# Reading the GemA site: a VH/VL interface, change by change

## The target and its site

The target is the regulatory protein GemA, in a sequence that may cover one domain of it. Everything said here about structure, and about how tightly anything binds, is inferred by computation; none of it has been observed in an experiment.

Target GemA: MKQKRTSRRPVRQDSNREGMVRKLHVGRKQLGLEDADYRALLQRVTGKTSSTQCSEGELDLILKEMKRVGFKTSRPSGKPWVRKIYALWDDMGPLLRSGGTREALRAYVLRMTKVSAPEFLDETAGRKVIEGLKAWKKRLEVGDV

The site combines helix faces with nearby loops. Its helices offer greasy or aromatic surface at A104, A107, Y108, L110 and W136, interrupted by the positive charges of R111 and R139 and the negative charge of E103. The loops add R97 and K114, both positive, and a stretch around G143, D144 and V145.

The binder is an antibody Fv, numbered sequentially along each chain rather than by an antibody scheme.

Starting Fv: VH: EVQLLESGGDLIQPGGSLRLSCAASGVTFSNYEMSWVRQAPGKGLEWVSIINIFGDTYYADSVKGRFTISRDNSKNTLYLQMHSLRAEDTAVYYCARSEMVDAMDVWGKGTTVTVSS VL: DIVMTQSPSFLSASVGDRVTITCRASQGISSLLAWYQQKPGKAPKLLIQAASTLESGVPSRFSGSGSGTEFTLTISSLQPEDFATYYCQQYLDFPLTFGQGTKVEIK

In silico complex, binder last:
């Protein structure tokens, strides 16, 4: 037991553990993870299949992994160009050899704009991404197989 | 049956220039990114350059300013213009295709560039 | 630059052995990793895309796993035709980078 009485710092929120668990829940929904994919992520990062079994250190590792793959604590849906990007990408998925994964979209955005995910695009960079996806989609639909 | 065929490799002196070509068949060339990847004798693979479906080009630091990638979609041909060649440019040069942000699923046979005095 | 490190650099194994090759990325690359096989005097051949998706026509004894920074290629029962050098390659960002290769020899 290392942790003795610590001086009370201004803690704005719930206990650290409870705050982390809520962020995992938000991240799971934001990333669109179904139960199996979520359990696989937990197991890959921590060796455990439930967040209730994870220490705070393990929860932090899971949050870092979610952030690395695009989870943000703020809602991304407020930007119209971000919503358009995802809609275009989802429409293109069946035409792509990769199947249109979120990882591929983030890599495309990174290569084109140096921004790590669609959620961080400003309007100008967002329009560039949209025009690129439209042009790419049009080529795929013309039947150049 | 998609096929890529490189040509233009040669023996050349340091400081010389050479243009490699990669002819594509069995594919609509304009829908793919095209890369040059090289392999020095007895060494591993080194990415050299890529041109994406929009015509944007990217280069390895070792070749920037000396090499220029280009494509002619009407001829289904990829090019690599090489200038100021050095001994360390000696390699087999492969062309390869990929969808945007995807693995290189078709490779050519390679063409050999030897830079020697 | 994203550095890809393969381990081991060389291995020798018998027909029928399970062989595992690892690839480590210097930073997270999600699942954007490919595995290639190259036989002497031949061009590389794509085996696996997206860390775990087997290419059409590649024997099922090959499999891939991993995400983030740690990846493996497994050959469940090594065959004589699997004598080759194997490369991993990240395709998240430029410059595109390959591991240094793993040469597999059959005893």
């Amino acid at each position: 037991m290392k942790q003795k009485r610590t001086s009370r710092r201004p803690v704005r929120q719930d206990s650290n553990r409870e705050g982390m668990v809520r962020k995992l829940h938000v991240g799971r929904k934001q990333l669109g993870l179904e139960d199996a994919d979520y359990r696989a992520l937990l197991q890959r990062v921590t060796g455990k299949t439930s967040s209730t079994q994870c220490s705070e250190g393990e929860l932090d590792l899971i949050l870092k992994e979610m952030k690395r793959v695009g989870f943000k604590t703020s809602r991304p849906s407020g930007k119209p160009w971000v919503r358009k990007i995802y809609a275009l990408w989802d429409d293109m998925g069946p035409l792509l050899r990769s199947g249109g994964t979120r990882e591929a979209l983030r890599a495309y955005v990174l290569r084109m704009t140096k921004v790590s995910a669609p959620e961080f695009l400003d309007e100008t960079a967002g329009r560039k991404v949209i025009e690129g996806l439209k042009a790419w989609k049009k080529r795929l639909e013309v039947g150049d197989v | 049956e998609v096929q890529l065929l490189e040509s233009g490799g040669d023996l050349i002196q340091p400081g010389g220039s050479l243009r490699l070509s990669c002819a594509a068949s069995g594919v609509t060339f304009s829908n793919y990114e095209m890369s040059w990847v090289r392999q020095a004798p007895g060494k591993g693979l080194e990415w050299v350059s890529i041109i994406n479906i929009f015509g944007d080009t990217y280069y390895a630091d070792s070749v920037k300013g000396r090499f220029t990638i280009s494509r002619d979609n009407s001829k289904n041909t990829l090019y690599l213009q090489m200038h100021s060649l050095r001994a360390e440019d000696t390699a087999v040069y492969y062309c390869a295709r990929s969808e945007m942000v995807d693995a290189m699923d078709v490779w050519g046979k390679g063409t050999t560039v030897t830079v020697s005095s | 630059d994203i550095v890809m490190t393969q381990s081991p650099s060389f291995l020798s194994a018998s027909v029928g052995d399970r062989v595992t090759i690892t690839c480590r990325a210097s930073q997270g690359i999600s699942s954007l990793l490919a595995w290639y096989q190259q036989k002497p005097g031949k061009a590389p051949k794509l085996l696996i895309q997206a860390a775990s998706t087997l290419e059409s026509g590649v024997p099922s004894r090959f499999s891939g796993s991993g995400s983030g920074t740690e990846f493996t290629l497994t050959i469940s029962s090594l065959q004589p035709e699997d004598f080759a050098t194997y490369y991993c390659q990240q395709y998240l960002d430029f410059p595109l980078t390959f591991g240094q290769g793993t040469k597999v020899e059959i005893k």

In the starting model, VH I53, F54, M100 and V101 cover the greasy helix surface. VH E33 forms a salt bridge with GemA R111, VH D102 and VL E55 form salt bridges with GemA R97, and VL D93 does so with GemA K114. This Fv is the first reference. Each candidate is compared with the reference of the moment, and replaces it only when it is predicted to be better.

## Charged edges: R139, K114 and R97

The first candidate carries two changes, VH S30D in CDR-H1 and VL D93G in CDR-L3. Together they are computed to be strongly unfavorable, and the reference stays. In the reference, the backbone of VH S30 hydrogen-bonds to GemA R139, while VL D93 packs on L110 and forms its salt bridge with K114. Glycine has no side chain to replace that acid, which may contribute to the loss. The model finds no reliable placement for this candidate, however, so the two changes cannot be separated.

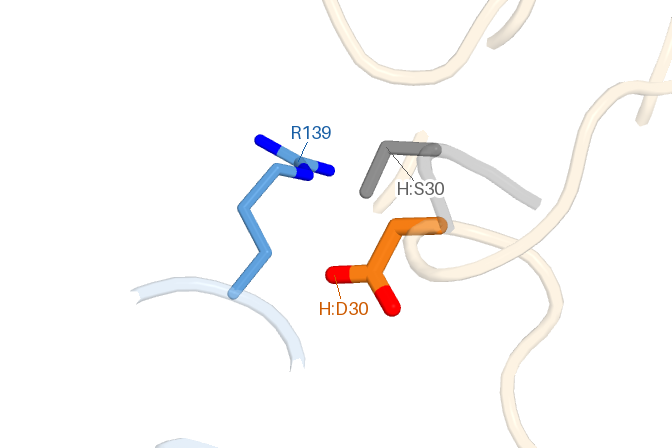
VH S30D near GemA R139, with the old side chain in gray, the new one in orange and the target residue in blue. Only one of the repeated predictions is pictured each time, with dashes for its possible hydrogen bonds; the discussion ignores those that don't recur across predictions.

The next candidate has a single change, VH D102S in CDR-H3. Its predicted affinity increases, and it becomes the reference. D102 forms a salt bridge with GemA R97; S102 makes only slight contact there. The loss of a charge pair looks costly on paper, but VH E99 and VL E55 still engage R97, so a further acid may be surplus. E99 also gains packing on L96.

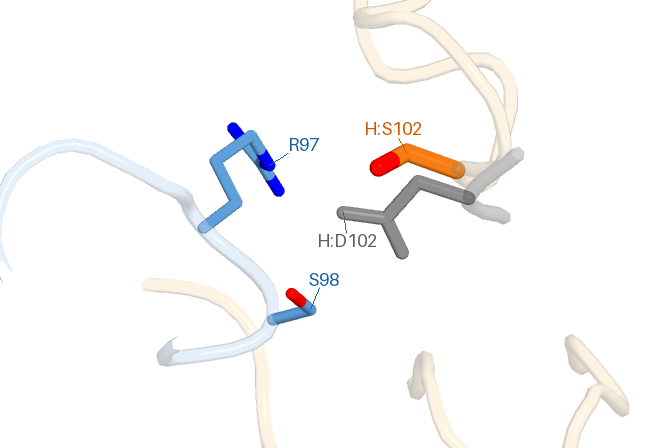
VH D102S beside GemA R97 and S98.

## CDR-L1 and CDR-H2 against E103 and R139

Here VH N52V in CDR-H2 is paired with VL L32M in CDR-L1. The pair is predicted to destabilize the complex by a large margin, and neither change is kept. VH N52 has no steady contact with the target, whereas VL L32 packs on GemA E103. Since no dependable pose emerges for the pair, the contacts do not explain the result or show which change is responsible.

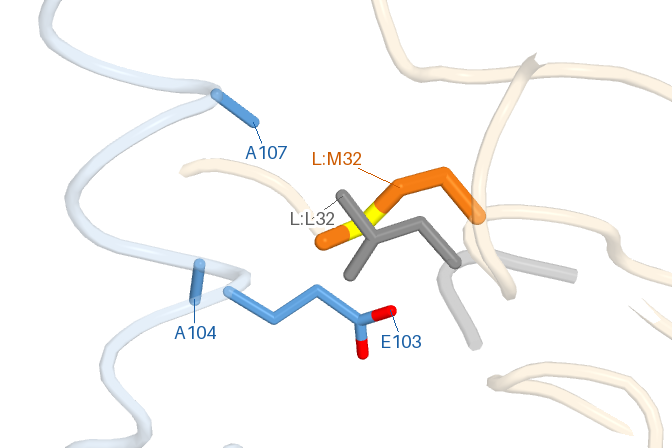
VL L32M near GemA E103, A104 and A107.

The following candidate joins VH S30T in CDR-H1 to VH I53V in CDR-H2. Predicted affinity decreases plainly, so the reference is unchanged. T30 packs on GemA D144 and its backbone hydrogen-bonds to R139, where S30 touches R139 only lightly. V53 keeps its backbone hydrogen bond to R139 but loses the packing that I53 has on W136 and R139. The binder also shifts and VL E55 gives up its salt bridge with R97, which leaves the cause shared among several differences.

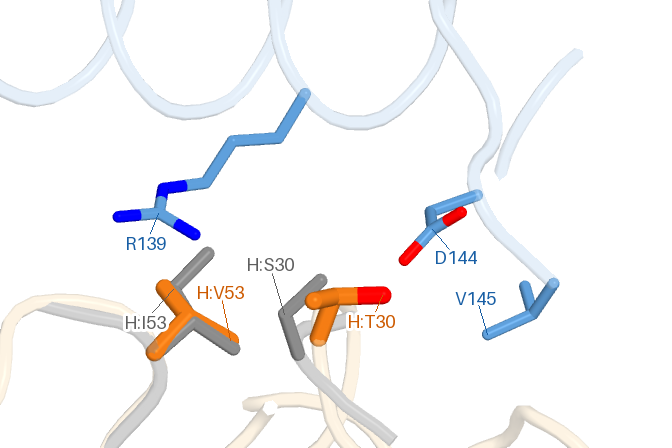
VH S30T and I53V near GemA R139, D144 and V145, with the old binder laid onto the new pose.

VL S31G in CDR-L1 is tried alone, and predicted affinity stays about level; the reference is retained. The backbone of S31 hydrogen-bonds to GemA E103, and G31 has no steady contact with the target. That bond therefore seems to add little to the prediction.

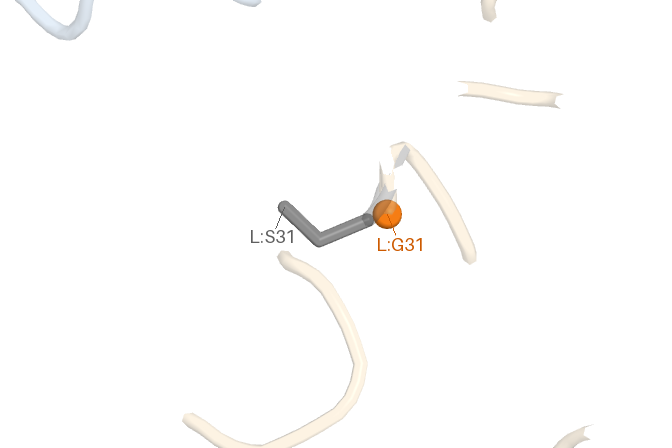
VL S31G, with the old binder laid onto the new pose; no target residue lies close enough to be drawn.

Next comes VH I53V without any partner. It is computed to be highly unfavorable, and I53 remains. I53 packs on GemA W136 and R139 and its backbone hydrogen-bonds to R139, but V53 has only a light touch on R139. Valine is the smaller side chain and probably fills this spot less well. The earlier pair containing I53V falls less far, though its shifted pose makes any benefit from S30T uncertain.

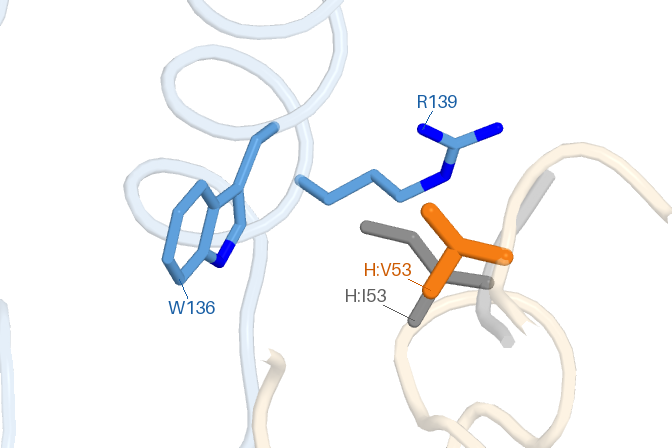
VH I53V near GemA W136 and R139.

## CDR-H1 and the center of CDR-H3

Two VH changes arrive together, T28I in CDR-H1 and D105Y in CDR-H3. This candidate is predicted to stabilize the complex, and both changes enter the reference. T28 hydrogen-bonds to GemA D144; I28 instead lies lightly against V142, D144 and V145. D105 packs on R97 and forms a salt bridge with it, while Y105 keeps the packing without the charge pair. An aromatic ring can sit well against an arginine, which may offset that loss, but the gain belongs to the pair and cannot be assigned to either change.

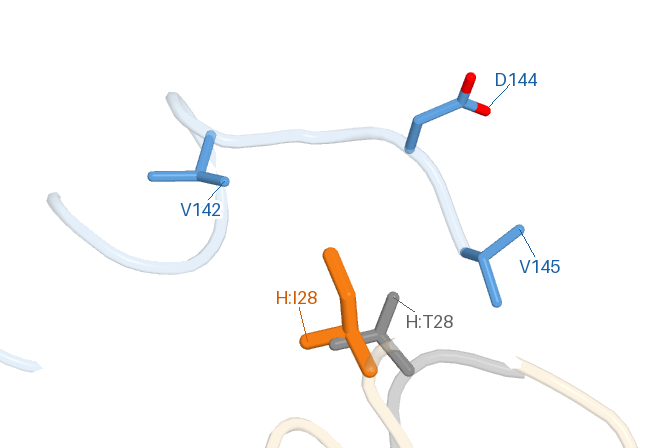
VH T28I near GemA V142, D144 and V145.

VH V101E places an acid in the middle of CDR-H3. It is computed to be strongly unfavorable, and V101 stays. V101 packs on GemA A104, A107, Y108 and R111. E101 gains a salt bridge with R111 but no longer packs on A104. The likely trouble is a charged group placed among largely greasy neighbors, at an arginine that VH E33 already pairs with.

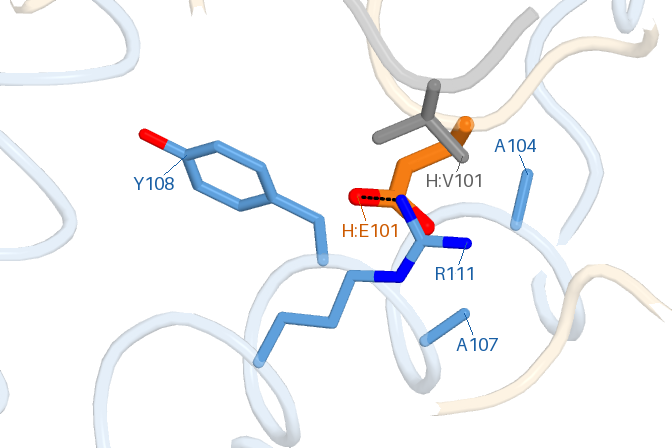
VH V101E among GemA A104, A107, Y108 and R111.

VH I28L returns to CDR-H1. The predicted effect is neutral, and I28 is kept. Light contacts with GemA V142, D144 and V145 give way to packing on G143. Isoleucine and leucine are similar in size and greasiness, so this edge of the site probably accepts either.

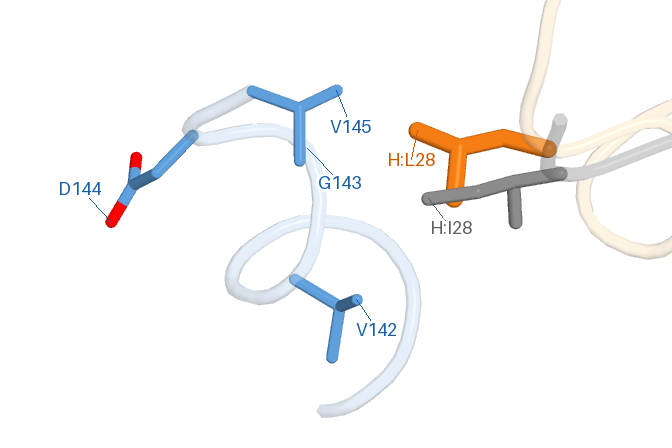
VH I28L near GemA V142, G143, D144 and V145.

At a neighboring CDR-H1 position, VH N31H is computed to be favorable and joins the reference. N31 packs on GemA R139. H31 keeps that packing, adds packing on V142, and its side chain hydrogen-bonds to the backbone of R139. The larger ring, still able to hydrogen-bond, plausibly makes fuller use of this spot. Elsewhere, the VL D93 salt bridge with K114 appears in the model.

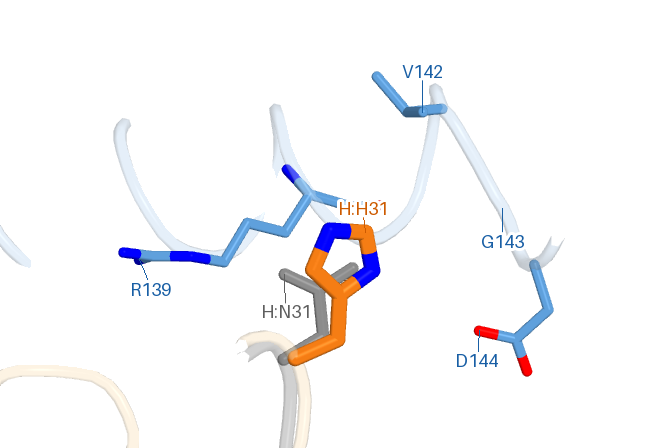
VH N31H near GemA R139, V142, G143 and D144, with the old binder laid onto the new pose.

## R97 and the surface under CDR-H2

VH Y105V tests the CDR-H3 tyrosine by itself. Predicted affinity decreases, and Y105 is retained. Both side chains pack on GemA R97, but valine is smaller and lacks the aromatic ring, so it probably covers the arginine less well. The VL D93 salt bridge with K114 is also lost in this model.

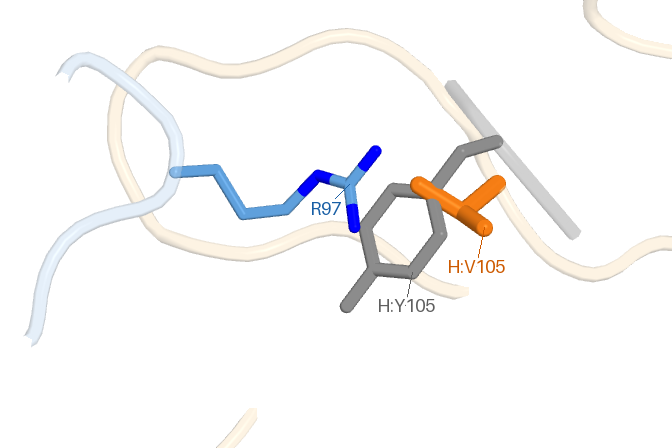
VH Y105V beside GemA R97.

VH F54M, in CDR-H2, is predicted to destabilize the complex severely, so F54 stays. F54 packs on GemA Y108, M112 and G132, and M54 keeps only M112. The flat aromatic ring seems to suit this surface better than a flexible chain does. The pose shifts as well, and VL D93 again loses K114.

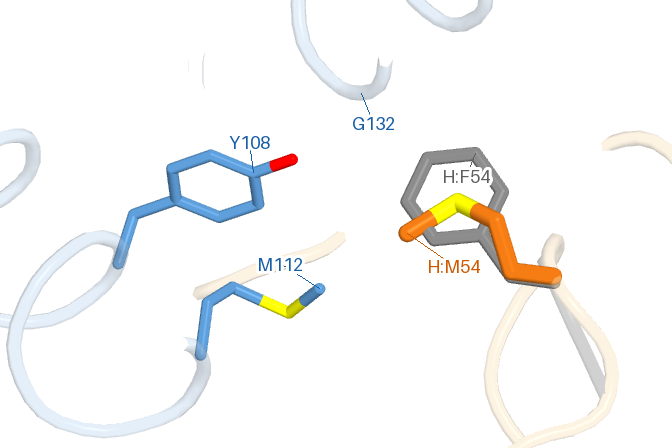
VH F54M near GemA Y108, M112 and G132, with the old binder laid onto the new pose.

VH I53Y is combined with VL Y91F in CDR-L3. The result is a large predicted loss, and the reference holds. I53 packs on GemA W136 and R139; Y53 contacts A135 and R139 but not W136. The backbone of VL residue 91 hydrogen-bonds to R111 before and after. The visible difference is therefore at position 53, where tyrosine may be too bulky, although the pairing prevents a firm assignment.

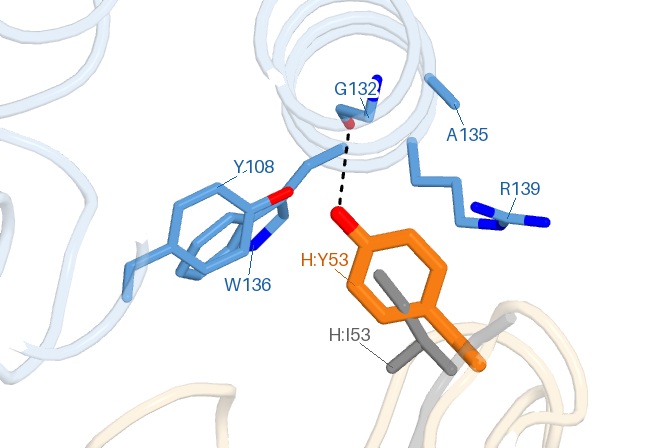
VH I53Y near GemA Y108, G132, A135, W136 and R139.

## E103, R97 and the helix around Y108

VL S31N revisits CDR-L1, and predicted affinity is essentially unchanged; S31 stays. The backbone hydrogen bond from S31 to GemA E103 is replaced by packing of N31 on the same residue, while VL S30 loses its own packing there. One modest contact appears to be traded for another.

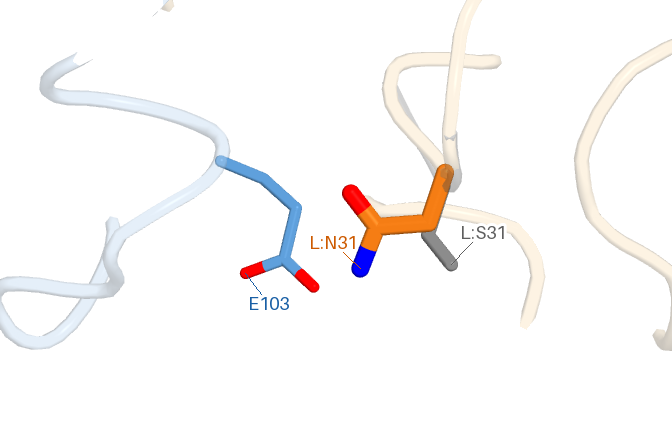
VL S31N beside GemA E103.

VH S102Y puts a large side chain where the reference has a small one. It is computed to be very unfavorable, and S102 remains. S102 only grazes GemA R97, whereas Y102 hydrogen-bonds to S98 and packs on S98 and W136. Despite those added contacts, the pose shifts and VH H31 loses its packing on V142. Tyrosine is probably too large to fit here without disturbing its surroundings.

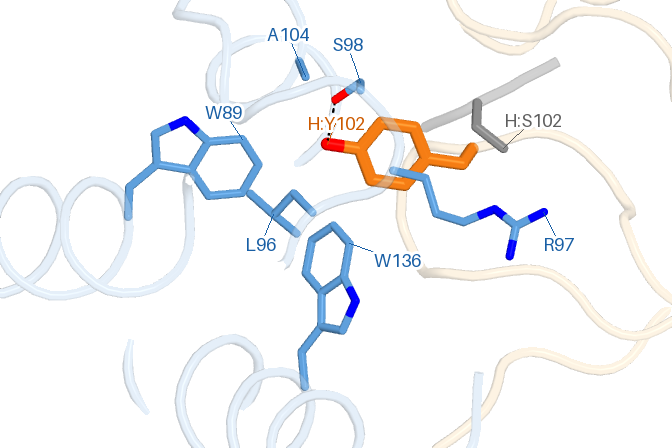
VH S102Y near GemA W89, L96, R97, S98, A104 and W136.

The next candidate combines VH Y58V in CDR-H2 with VH E99K in CDR-H3. A large predicted loss follows, and neither change is carried forward. Y58 makes only slight contact with GemA R111. E99 packs on R97, and its side chain hydrogen-bonds to the backbone of that residue. Lysine would bring a positive charge toward an arginine, a likely source of repulsion. Still, without a trustworthy pose, the share due to Y58V is unknown.

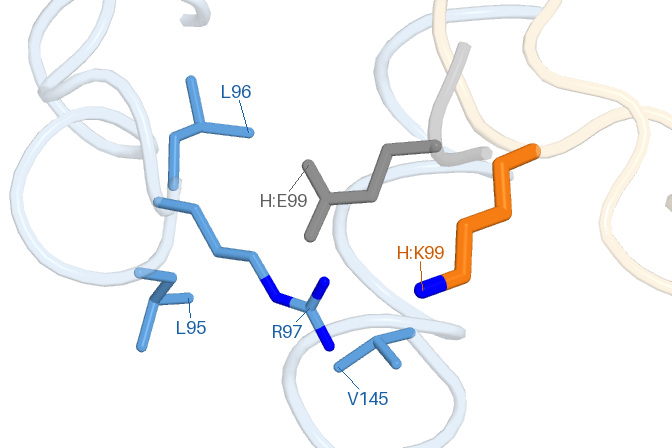
VH E99K near GemA L95, L96, R97 and V145.

VH M100F in CDR-H3 comes with VL L92V in CDR-L3. Together they are predicted to weaken binding, and the reference stands. F100 keeps the packing of M100 on GemA Y108 and W136 and adds M112. V92 retains its backbone hydrogen bond to R111 but loses the packing of L92 on A107 and L110, perhaps because valine is shorter. VH F54 also loses Y108 and VL D93 loses K114, so the blame cannot be divided.

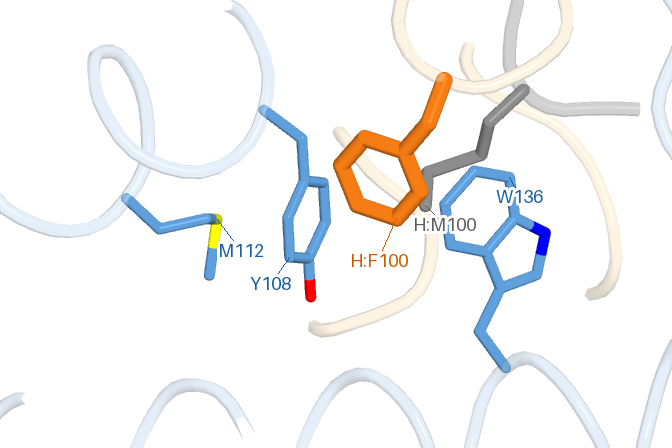
VH M100F near GemA Y108, M112 and W136.

## The resulting design

The best design overall is therefore the reference reached with VH N31H. It differs from the starting Fv by VH D102S, T28I, D105Y and N31H, and its predicted affinity is far higher than that of the start.

Final Fv: VH: EVQLLESGGDLIQPGGSLRLSCAASGVIFSHYEMSWVRQAPGKGLEWVSIINIFGDTYYADSVKGRFTISRDNSKNTLYLQMHSLRAEDTAVYYCARSEMVSAMYVWGKGTTVTVSS VL: DIVMTQSPSFLSASVGDRVTITCRASQGISSLLAWYQQKPGKAPKLLIQAASTLESGVPSRFSGSGSGTEFTLTISSLQPEDFATYYCQQYLDFPLTFGQGTKVEIK

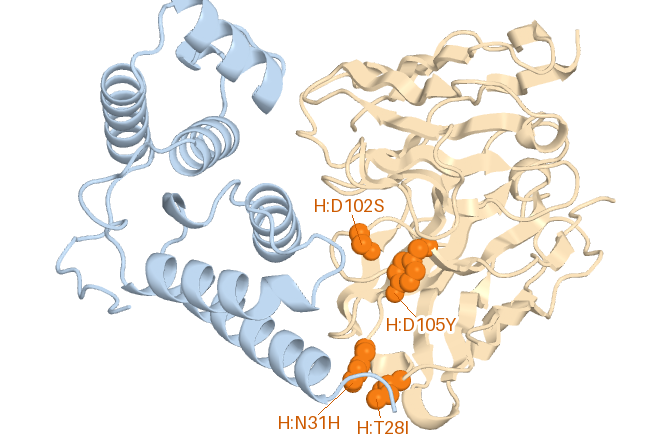
The whole final complex, with GemA in pale blue, the binder in pale orange and the side chains that differ from the start as orange spheres.

## What this target wants from a binder

The predictions favor a greasy, well-fitted center. VH 53 is best left as isoleucine: valine alone is costly, and tyrosine fails alongside a second change. At VH 54 they favor phenylalanine over methionine, and at VH 101 a nonpolar valine over glutamate, even though glutamate gains a salt bridge. VH M100 and VL L92 also pack on the helices, but their only test changes both, so their separate needs stay open.

Around GemA R97, more acid is not automatically better. VH 102 favors a small serine over aspartate or tyrosine, and VH 105 favors tyrosine over valine. VH E99 and VL E55 still contact R97 in the final model; reversing the charge at VH 99 looks risky, though it is tested only together with Y58V.

At the R139 edge, histidine is favored over asparagine at VH 31. Isoleucine and leucine look equivalent at VH 28, while the gain on leaving threonine there is shared with D105Y. VL 31 tolerates serine, glycine or asparagine, so it offers little leverage. VL D93 is worth keeping for its salt bridge with K114, with the caution that its removal is tested only beside S30D.

The changes to avoid are those that trim or overfill the spot under VH 53, put charge at VH 101, or crowd VH 102. The broader lesson is that counting new contacts is not enough: V101E and S102Y both gain interactions and are still predicted to be much worse.